The target is a barstar (barnase inhibitor) domain-containing protein from Winkia: MDIISRQFFPHLEGRVVENIWPYLTGEYQKIVNFDASVGEFWDAMGSALEGASVAGYRVPEELLKAVEEECDDLSYAPDSIDRWIATRFLDKIRAFDDVPASVS
The binder is a designed miniprotein of 83 residues, and its starting sequence is: MIKLVKISKSEDPDFPDYKFDLEFEGLEVSFYFLDNGKGELEYQFLSVGGLLREPSKYLKKHPELKKELDELAEEVAKEVAKQ

Predicted structure:
Amino acid sequence: MDIISRQFFPHLEGRVVENIWPYLTGEYQKIVNFDASVGEFWDAMGSALEGASVAGYRVPEELLKAVEEECDDLSYAPDSIDRWIATRFLDKIRAFDDVPASVS
Amino acid sequence: MIKLVKISKSEDPDFPDYKFDLEFEGLEVSFYFLDNGKGELEYQFLSVGGLLREPSKYLKKHPELKKELDELAEEVAKEVAKQ
């Protein structure tokens, strides 16, 4: 399954969703595409991060930091829904022990 | 195509009165409605996965989904009024 509307994603959301995509279940891939189909790319990224937390996938730290930086750049309040959407699973994702390097 | 899976009344005071579980284009989605006290159900949230979403953009993009949900909400409102 391909990422719907990929060319319309903002840069950060697109990088995050592409990175997570191979590790998502088919159900989470459909959820991400449902959000992307209506132009809700922030929500699409949030659903991908949720799917990573469920799969036990350690998203690369540079991407997790970029998500946090984007929330700051967008001036999202600490208790805003948009910050919550992006950050609610980051601690869980960071706690996964191993990011399999490109080695087998 | 939209298929109704289940309609349930919420017992959770933190959620709206009615939940409509549907299958839409192979995805399970839920729409939450509030009984407005005037014989109508009002859209509150949509849920897919673990995230509650504001429904307006999704309904605007999918007008046939909105039409089906409006019809279902009217039918439920009539059934509630008979009780």
């Amino acid at each position: 399954m391909d990422i719907i509307s990929r060319q319309f994603f903002p840069h950060l959301e697109g990088r995050v969703v592409e990175n997570i995509w191979p590790y998502l279940t088919g159900e989470y891939q459909k959820i991400v595409n449902f959000d992307a189909s209506v132009g809700e790319f922030w929500d699409a990224m949030g659903s991908a991060l949720e799917g990573a937390s469920v799969a036990g996938y350690r998203v690369p730290e540079e991407l997790l930091k970029a998500v946090e930086e984007e929330c700051d750049d967008l001036s999202y309040a600490p208790d805003s829904i948009d910050r919550w959407i992006a950050t609610r699973f980051l601690d869980k994702i960071r706690a996964f022990d191993d990011v399999p390097a490109s080695v087998s | 195509m939209i298929k109704l899976v289940k309609i349930s009344k919420s017992e959770d005071p933190d959620f709206p009165d009615y939940k409509f579980d549907l299958e839409f284009e192979g995805l399970e989605v839920s729409f939450y409605f509030l009984d407005n006290g005037k014989g109508e159900l009002e859209y509150q949230f949509l849920s897919v996965g673990g995230l509650l979403r504001e429904p307006s953009k999704y309904l605007k993009k999918h007008p046939e989904l909105k039409k089906e949900l409006d019809e279902l909400a009217e039918e439920v409102a009539k059934e509630v009024a008979k009780q």

Barstar is best known as the tight-binding inhibitor of the bacterial ribonuclease barnase. The site considered here lies mostly on helices of the target. Its greasy part is made by Ile31, Phe34, Val38, Ile81, Trp84, Ile85 and Phe89, and around these sit the acidic residues Asp35, Glu40, Asp43 and Glu50, with Lys30 and Arg88 supplying positive charge. The structures and the binding outcomes below are all computed, and no laboratory measurement of affinity supports them.

In the starting design, the binder's Phe24, Leu27 and Val48 cover target Phe34, and the last two also reach Ile31. Leu51 rests against Asp43, Trp84, Ile85 and Arg88. Arg53 forms a salt bridge with Asp35 and a hydrogen bond with Ser47. On the binder's first helix, Lys57 pairs with Glu40, Tyr58 lies against Phe34, Asp35, Val38 and Glu40 while hydrogen-bonding to Asp35, and Lys61 touches Val38. This design is the first template; each step changes the current template, which is replaced only when a variant is predicted to bind better.

Step 1 is the mutation L46N, in strand 4 of the binder. The binding outcome for L46N, with the template as the point of comparison, is predicted to be a large loss. Leu46 only grazes target Phe34, and the model finds no dependable placement for the variant. Asparagine is polar where leucine is greasy, which probably suits this spot poorly. The template is unchanged.

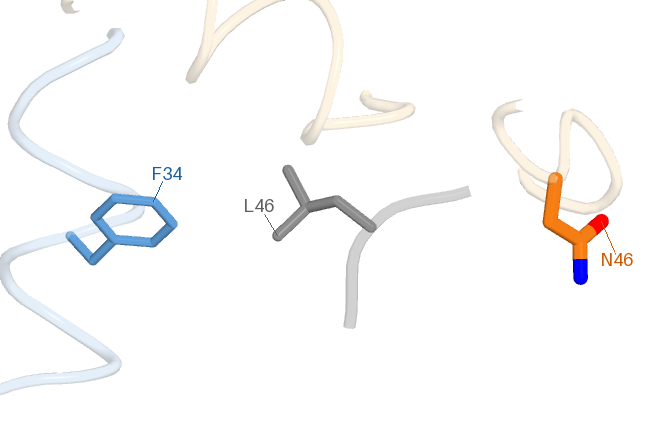
L46N beside target Phe34, laid onto the template's pose, with the old side chain in gray, the new one in orange and the target's residues in blue. The close-ups each come from a single predicted structure, whose polar contacts are dashed; some don't hold up in repeat predictions, and the text doesn't count them.

Step 2 joins two mutations, L27W in strand 3 and G50D in a loop. As for L27W/G50D, the binder is predicted to end up binding far worse. Leu27 covers Lys30, Ile31 and Phe34 in the template, while Gly50 sits lightly by Glu50 and Arg88. No trustworthy pose emerges for the pair. The bulk of tryptophan, or an acidic side chain close to the target's own Glu50, may be at fault, and the step cannot separate them. The template stays.

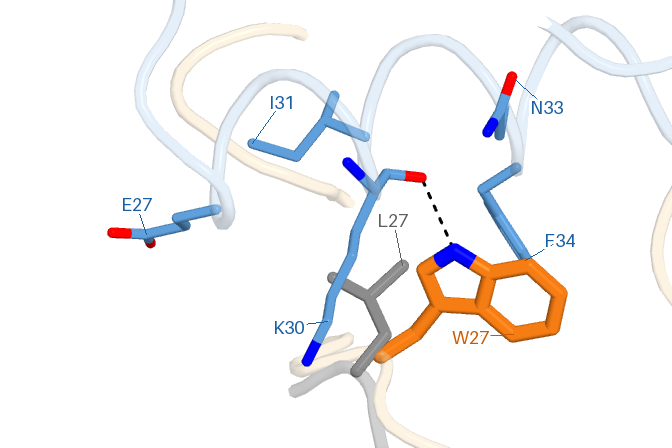
L27W near target Lys30, Ile31 and Phe34, with Glu27 and Asn33 also drawn.

Step 3 returns to position 27 with L27M and adds K57E, on helix 1. In the L27M/K57E variant, the bond with the target is predicted to be far weaker than in the template. Lys57 forms a salt bridge with target Glu40, and glutamate sets a negative charge against a negative charge, a likely source of trouble. Methionine keeps position 27 greasy, but its own share in the loss is unknown, since the variant has no reliable pose. The template is kept.

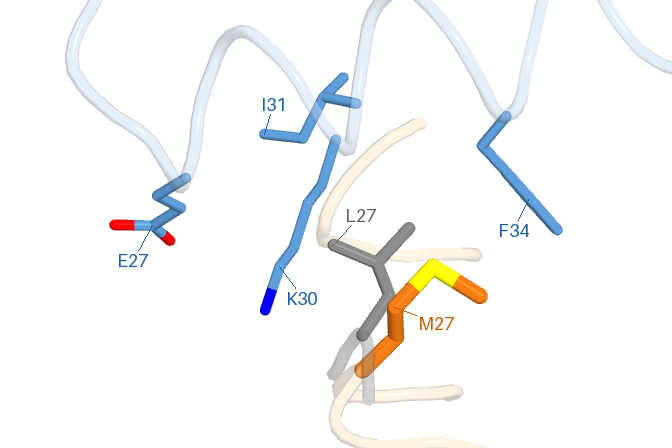
L27M near target Lys30, Ile31 and Phe34, laid onto the template's pose.

Step 4 is V29A, in strand 3. The binding outcome for V29A, compared with the template, is predicted to be a large loss. Val29 has no lasting contact with the target, so the interface does not explain the result. Alanine is smaller, and the lost bulk may matter inside the binder itself. The template does not change.

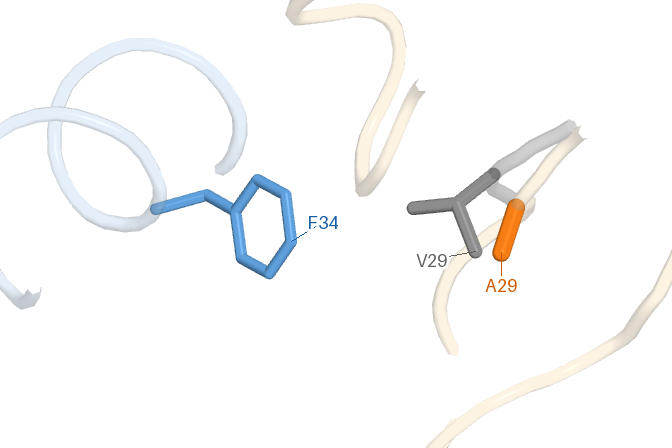
V29A, laid onto the template's pose, with target Phe34 as the nearest residue drawn.

Step 5 combines L27W with H62Y, the latter in the loop that follows helix 1. As for L27W/H62Y, the binder is predicted to end up binding worse, by a plain margin. Here the pose is readable. Trp27 still covers Lys30 and Phe34, and its side chain hydrogen-bonds to the backbone of Lys30, but contact with Ile31 is gone. Tyr62 goes beyond the light touch of His62 on Phe34 and Ser37: it lies against Phe34 and Val38 and hydrogen-bonds to Ser37. The contacts therefore do not account for the loss, and the template holds.

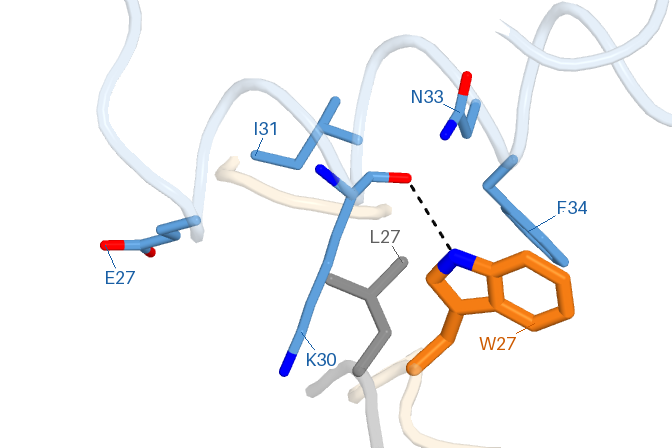
L27W, from the L27W/H62Y variant, near target Lys30, Ile31 and Phe34.

Step 6 changes two neighbors on helix 1, K57Y and Y58V. In the K57Y/Y58V variant, the bond with the target is predicted to be far weaker than in the template. Lysine 57 gives up its charge opposite Glu40, and position 58 gives up both its aromatic ring and the hydroxyl that serves Asp35. Either loss could plausibly hurt; the model offers no firm pose to tell them apart. The template remains.

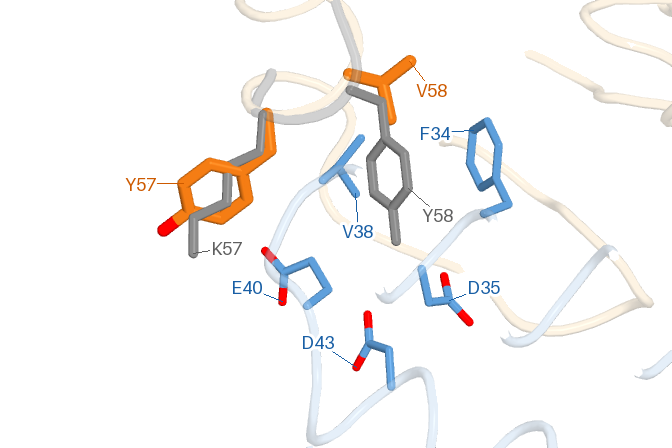
K57Y and Y58V near target Phe34, Asp35, Val38, Glu40 and Asp43.

Step 7 pairs L51I, in strand 5, with Y58R, on helix 1. The binding outcome for L51I/Y58R, judged against the template, is predicted to be a large loss. Leu51 meets Asp43, Trp84, Ile85 and Arg88, and isoleucine is just as greasy but differently shaped. Arginine could attract the acids near position 58, yet it lacks the aromatic ring that tyrosine lays against Phe34 and Val38. The blame cannot be divided, and no pose is reliable. The template stands.

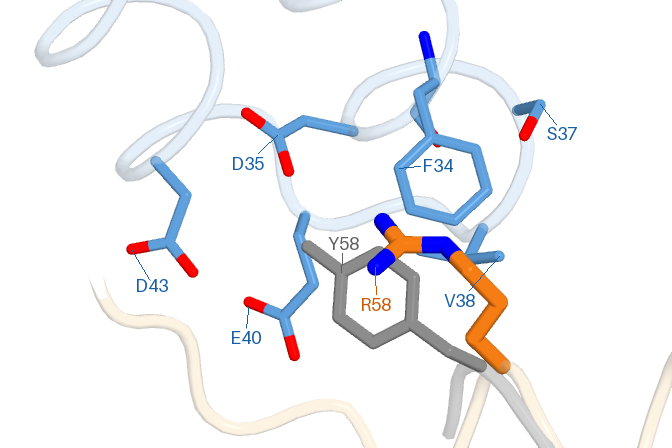
Y58R near target Phe34, Asp35, Val38 and Glu40, laid onto the template's pose.

Step 8 joins L27F and Y58L. As for L27F/Y58L, the binder is predicted to end up binding far worse. Phenylalanine keeps position 27 greasy, whereas leucine at 58 cannot form the hydrogen bond to Asp35. That missing polar group is a reasonable suspect, though not an isolated one, and the variant's placement is uncertain. The template is retained.

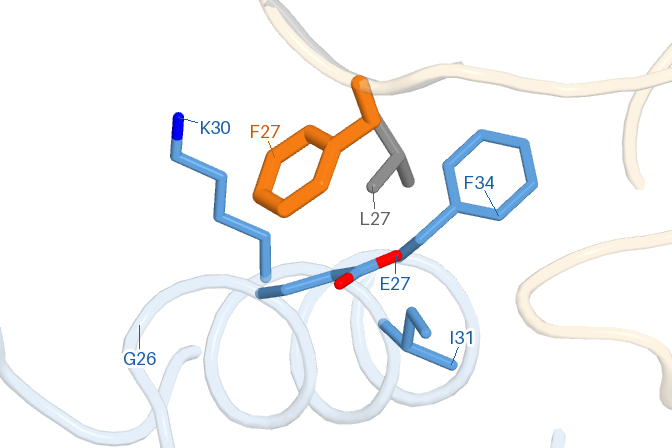
L27F near target Lys30, Ile31 and Phe34, laid onto the template's pose.

Step 9 joins Y58K and H62V. In the Y58K/H62V variant, the bond with the target is predicted to be far weaker than in the template. Lysine brings a positive charge toward Asp35 and Glu40 but no aromatic surface for Phe34. At 62, valine replaces a polar ring that only skims Phe34 and Ser37. Charge alone seems not to make up for the tyrosine, although H62V may contribute, and there is no settled pose to consult. The template is as before.

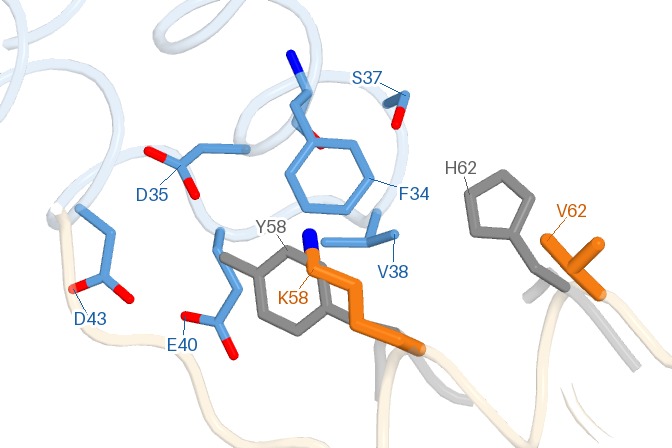
Y58K and H62V near target Phe34, Asp35, Ser37, Val38 and Glu40, laid onto the template's pose.

Step 10 changes adjacent loop residues, G49P and G50D. The binding outcome for G49P/G50D, with the template as the reference, is predicted to be a large loss. Gly49 lies lightly near Ile31 and Glu50, and Gly50 near Glu50 and Arg88. Proline is rigid where glycine is flexible, and aspartate adds a negative charge near Glu50; the loop may tolerate one or neither. The model cannot place the variant with confidence, so the template carries on.

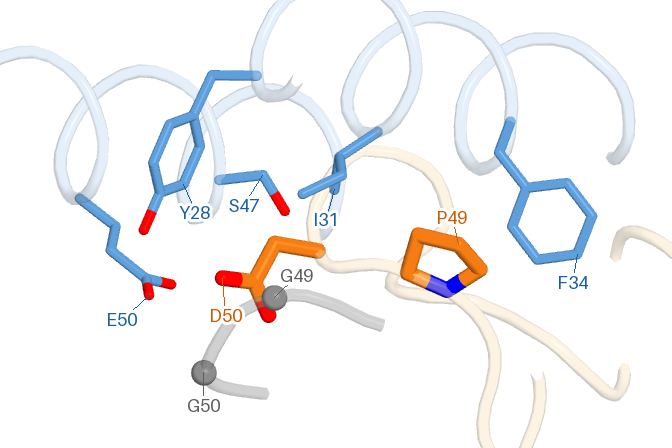
G49P and G50D near target Ile31, Phe34, Ser47 and Glu50, laid onto the template's pose.

Step 11 is Y58F alone. As for Y58F, the binder is predicted to end up binding far worse. This is the cleanest test of Tyr58, because phenylalanine keeps the ring and removes only the hydroxyl. The hydrogen bond to Asp35 goes with it, which probably leaves that acid poorly satisfied. No dependable pose is found for the variant, and the template is unaltered.

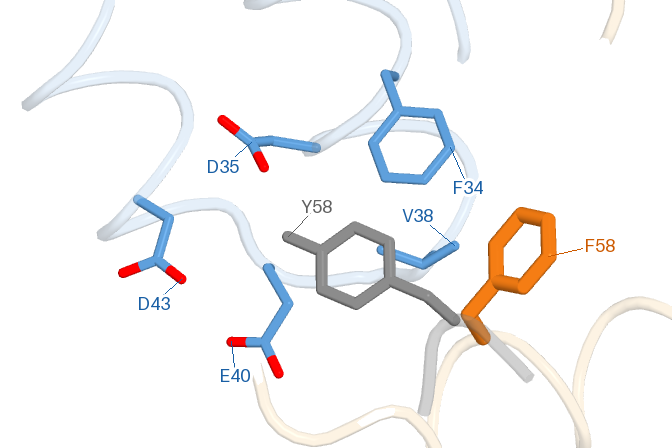
Y58F near target Phe34, Asp35, Val38, Glu40 and Asp43.

Step 12 is R53F, in strand 5. In the R53F variant, the bond with the target is predicted to be far weaker than in the template. Arg53 forms the salt bridge with Asp35 and the hydrogen bond with Ser47. Phenylalanine can do neither, and a greasy ring beside an acid is likely a poor exchange. The modelled placement is not trustworthy, and the template stays in use.

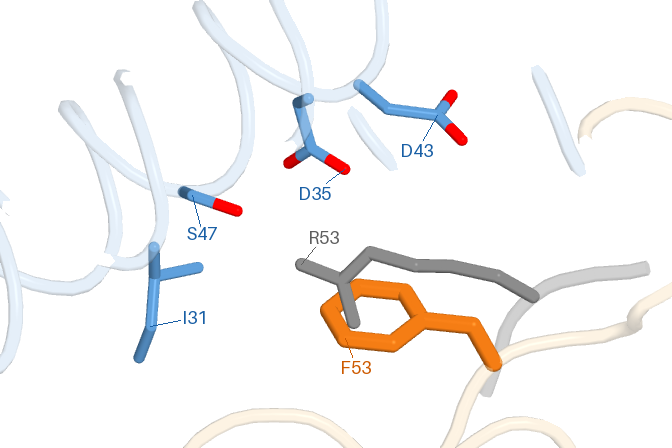
R53F near target Ile31, Asp35, Asp43 and Ser47.

Step 13 is H62L alone. The binding outcome for H62L, set against the template, is predicted to be a large loss. His62 makes only slight contact with Phe34 and Ser37, so the size of the drop is more than the contacts explain. Leucine's lack of a polar group near Ser37 may play a part. The variant has no secure pose, and the template persists.

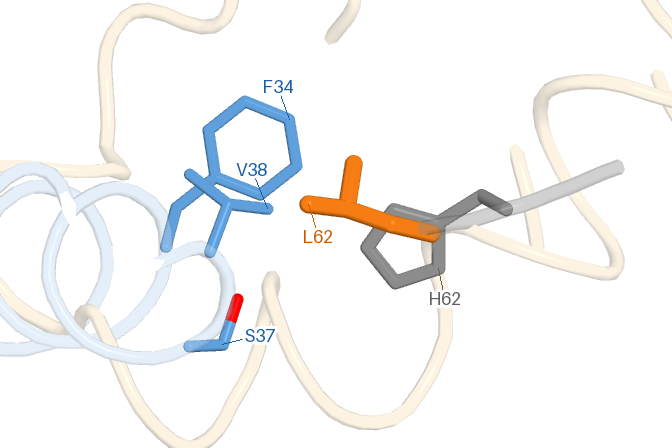
H62L near target Phe34, Ser37 and Val38, laid onto the template's pose.

Step 14 joins R53S and K57E. As for R53S/K57E, the binder is predicted to end up binding far worse. Two positive charges leave a strongly acidic part of the target: serine cannot form the salt bridge with Asp35, and glutamate faces Glu40 with like charge. The losses probably add up, though their shares are unknown and the pose is unsure. The template does not move.

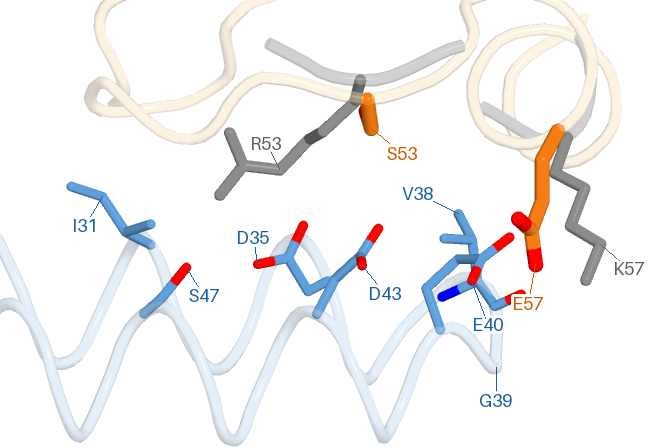
R53S and K57E near target Asp35, Glu40, Asp43 and Ser47, laid onto the template's pose.

Step 15 joins L34F, in strand 3, and L72I, on helix 2. In the L34F/L72I variant, the bond with the target is predicted to be stronger than in the template, by a plain margin. Neither position has a steady contact with the target before or after, so the interface does not explain the gain. Both changes keep a greasy side chain, and they may help the binder's own packing. Which one matters is not shown. The variant, with both mutations, becomes the template.

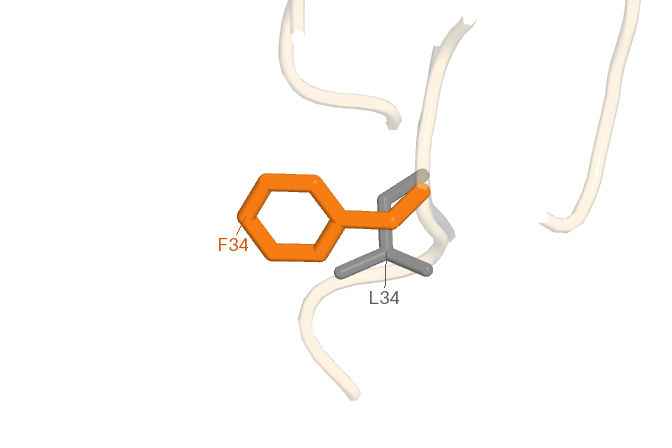
L34F, a position with no target residue close enough to be drawn.

Step 16 joins L27F and K57F. The binding outcome for L27F/K57F, against the new template, is predicted to be a large loss. In this template Leu27 rests on Phe34, while Lys57 touches Val38 and Glu40 and keeps its salt bridge with Glu40. Phenylalanine at 57 cannot pair with that acid, a likely cost, but L27F is not cleared. The model gives no reliable pose, and the template from step 15 remains.

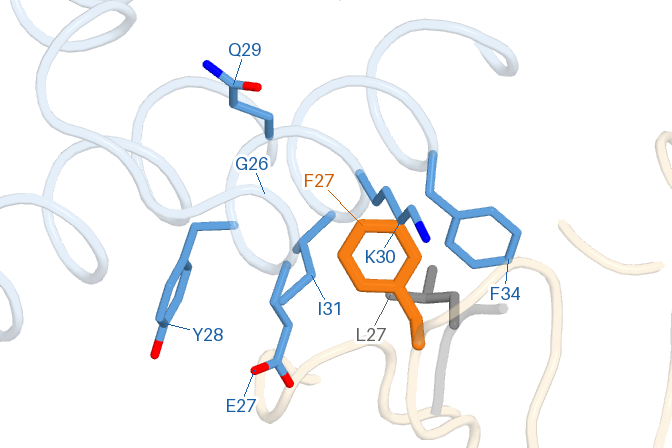
L27F near target Lys30, Ile31 and Phe34, laid onto the template's pose.

Step 17 is V48I, in strand 4. As for V48I, the binder is predicted to end up binding better, again by a plain margin. Ile48 meets the same two residues as Val48, Ile31 and Phe34, and its slightly larger greasy side chain probably fills that contact more fully. Elsewhere, Leu51 gains Gly46 and Phe89 but loses Asp43, and Tyr58 gains a hydrogen bond to Asp43. V48I joins the template.

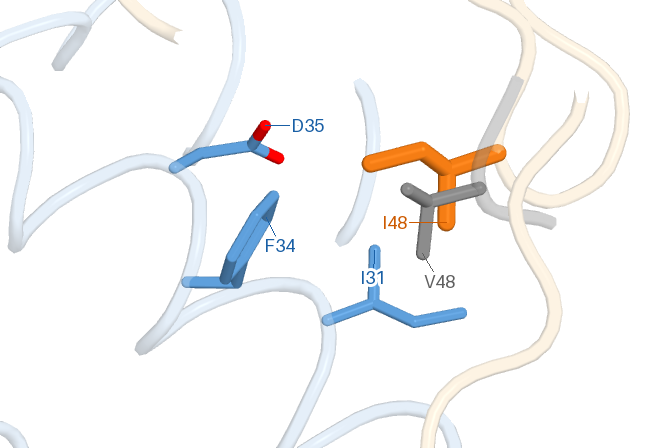
V48I near target Ile31, Phe34 and Asp35.

Step 18 joins F15W, in a loop, and K61Y, on helix 1. In the F15W/K61Y variant, the bond with the target is predicted to be stronger than in the template, by a plain margin. Position 15 has no steady contact with the target in either form. Position 61 touches Val38 in both, and tyrosine offers that greasy residue an aromatic ring in place of a charged chain, which may help. Leu27 loses its contact with Lys30. The two mutations are not separated, and both enter the template.

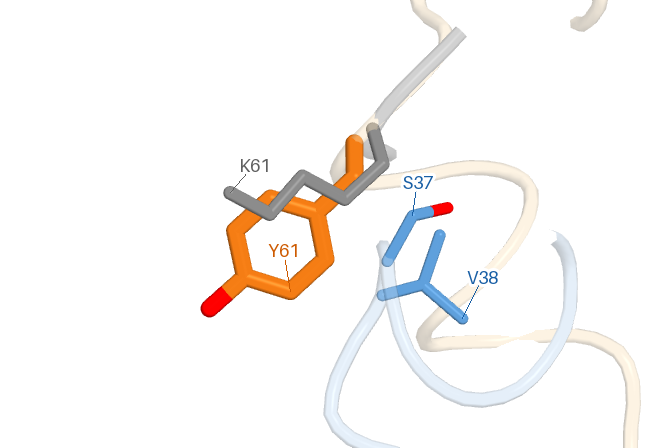
K61Y near target Ser37 and Val38.

Step 19 is L51F, in strand 5. The binding outcome for L51F, relative to the template, is predicted to be a plain loss. Leu51 reaches Gly46, Trp84, Ile85, Arg88 and Phe89; Phe51 keeps Trp84 and Ile85 and gains Asp43, but loses the other three. Contacts also vanish nearby, between Phe45 and Ile81, Leu52 and Trp84, and Arg53 and Asp43. The larger ring probably fits this pocket less well. The template from step 18 stands.

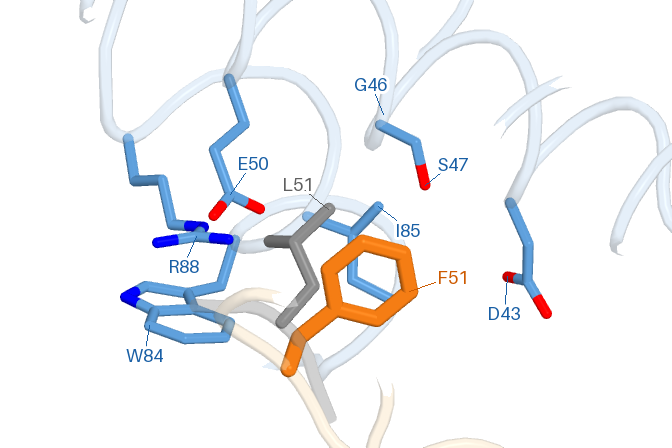
L51F near target Asp43, Gly46, Trp84, Ile85 and Arg88.

The best design is therefore the step 18 variant, which carries L34F/L72I, V48I and F15W/K61Y and is predicted to bind far better than the start: MIKLVKISKSEDPDWPDYKFDLEFEGLEVSFYFFDNGKGELEYQFLSIGGLLREPSKYLKYHPELKKELDEIAEEVAKEVAKQ

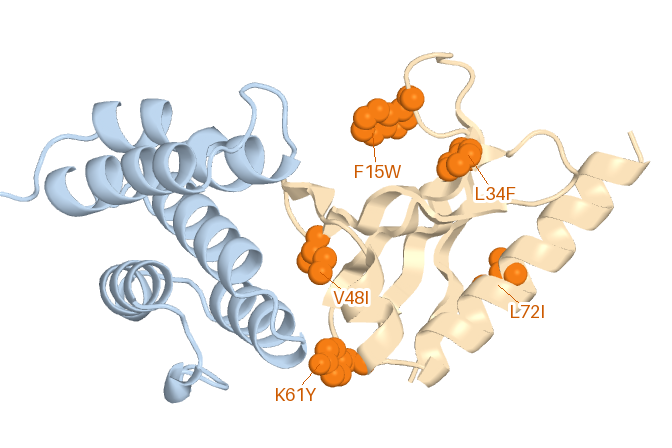
The whole final complex, with the target in pale blue, the binder in pale orange and the side chains that differ from the start as orange spheres.

For this target, the predictions favor a greasy center with polar, well-matched partners around it. Phe24, Leu27 and Ile48 of the binder cover Phe34, and Ile48 also reaches Ile31. At 48 a branched, greasy side chain suits, with isoleucine preferred to valine. At 27 leucine is the safest choice, since every variant with tryptophan, methionine or phenylalanine there fares worse, though always alongside a second mutation. Leu51 serves the pocket around Trp84, Ile85 and Phe89, where phenylalanine is predicted to be worse; isoleucine was tried only together with Y58R.

The acidic rim calls for positive charge and hydrogen bonding. Arg53 answers Asp35 and Ser47, and replacing it with phenylalanine alone is costly. Lys57 suits Glu40, and glutamate, tyrosine and phenylalanine there all appear in losing variants, never alone. Tyr58 needs both its ring and its hydroxyl: phenylalanine alone fails in the predictions, and valine, leucine, lysine and arginine fail in company. Tyrosine at 61 seems to suit Val38, with its credit shared with F15W.

The predictions also favor leaving Gly49, Gly50 and His62 alone, the last most clearly against leucine. Positions away from the target deserve equal care, for V29A is predicted to be costly and L34F/L72I helpful without any steady contact to explain either. What to avoid, then, is negative charge facing Glu40, greasy replacements for Arg53, and the loss of the Tyr58 hydroxyl.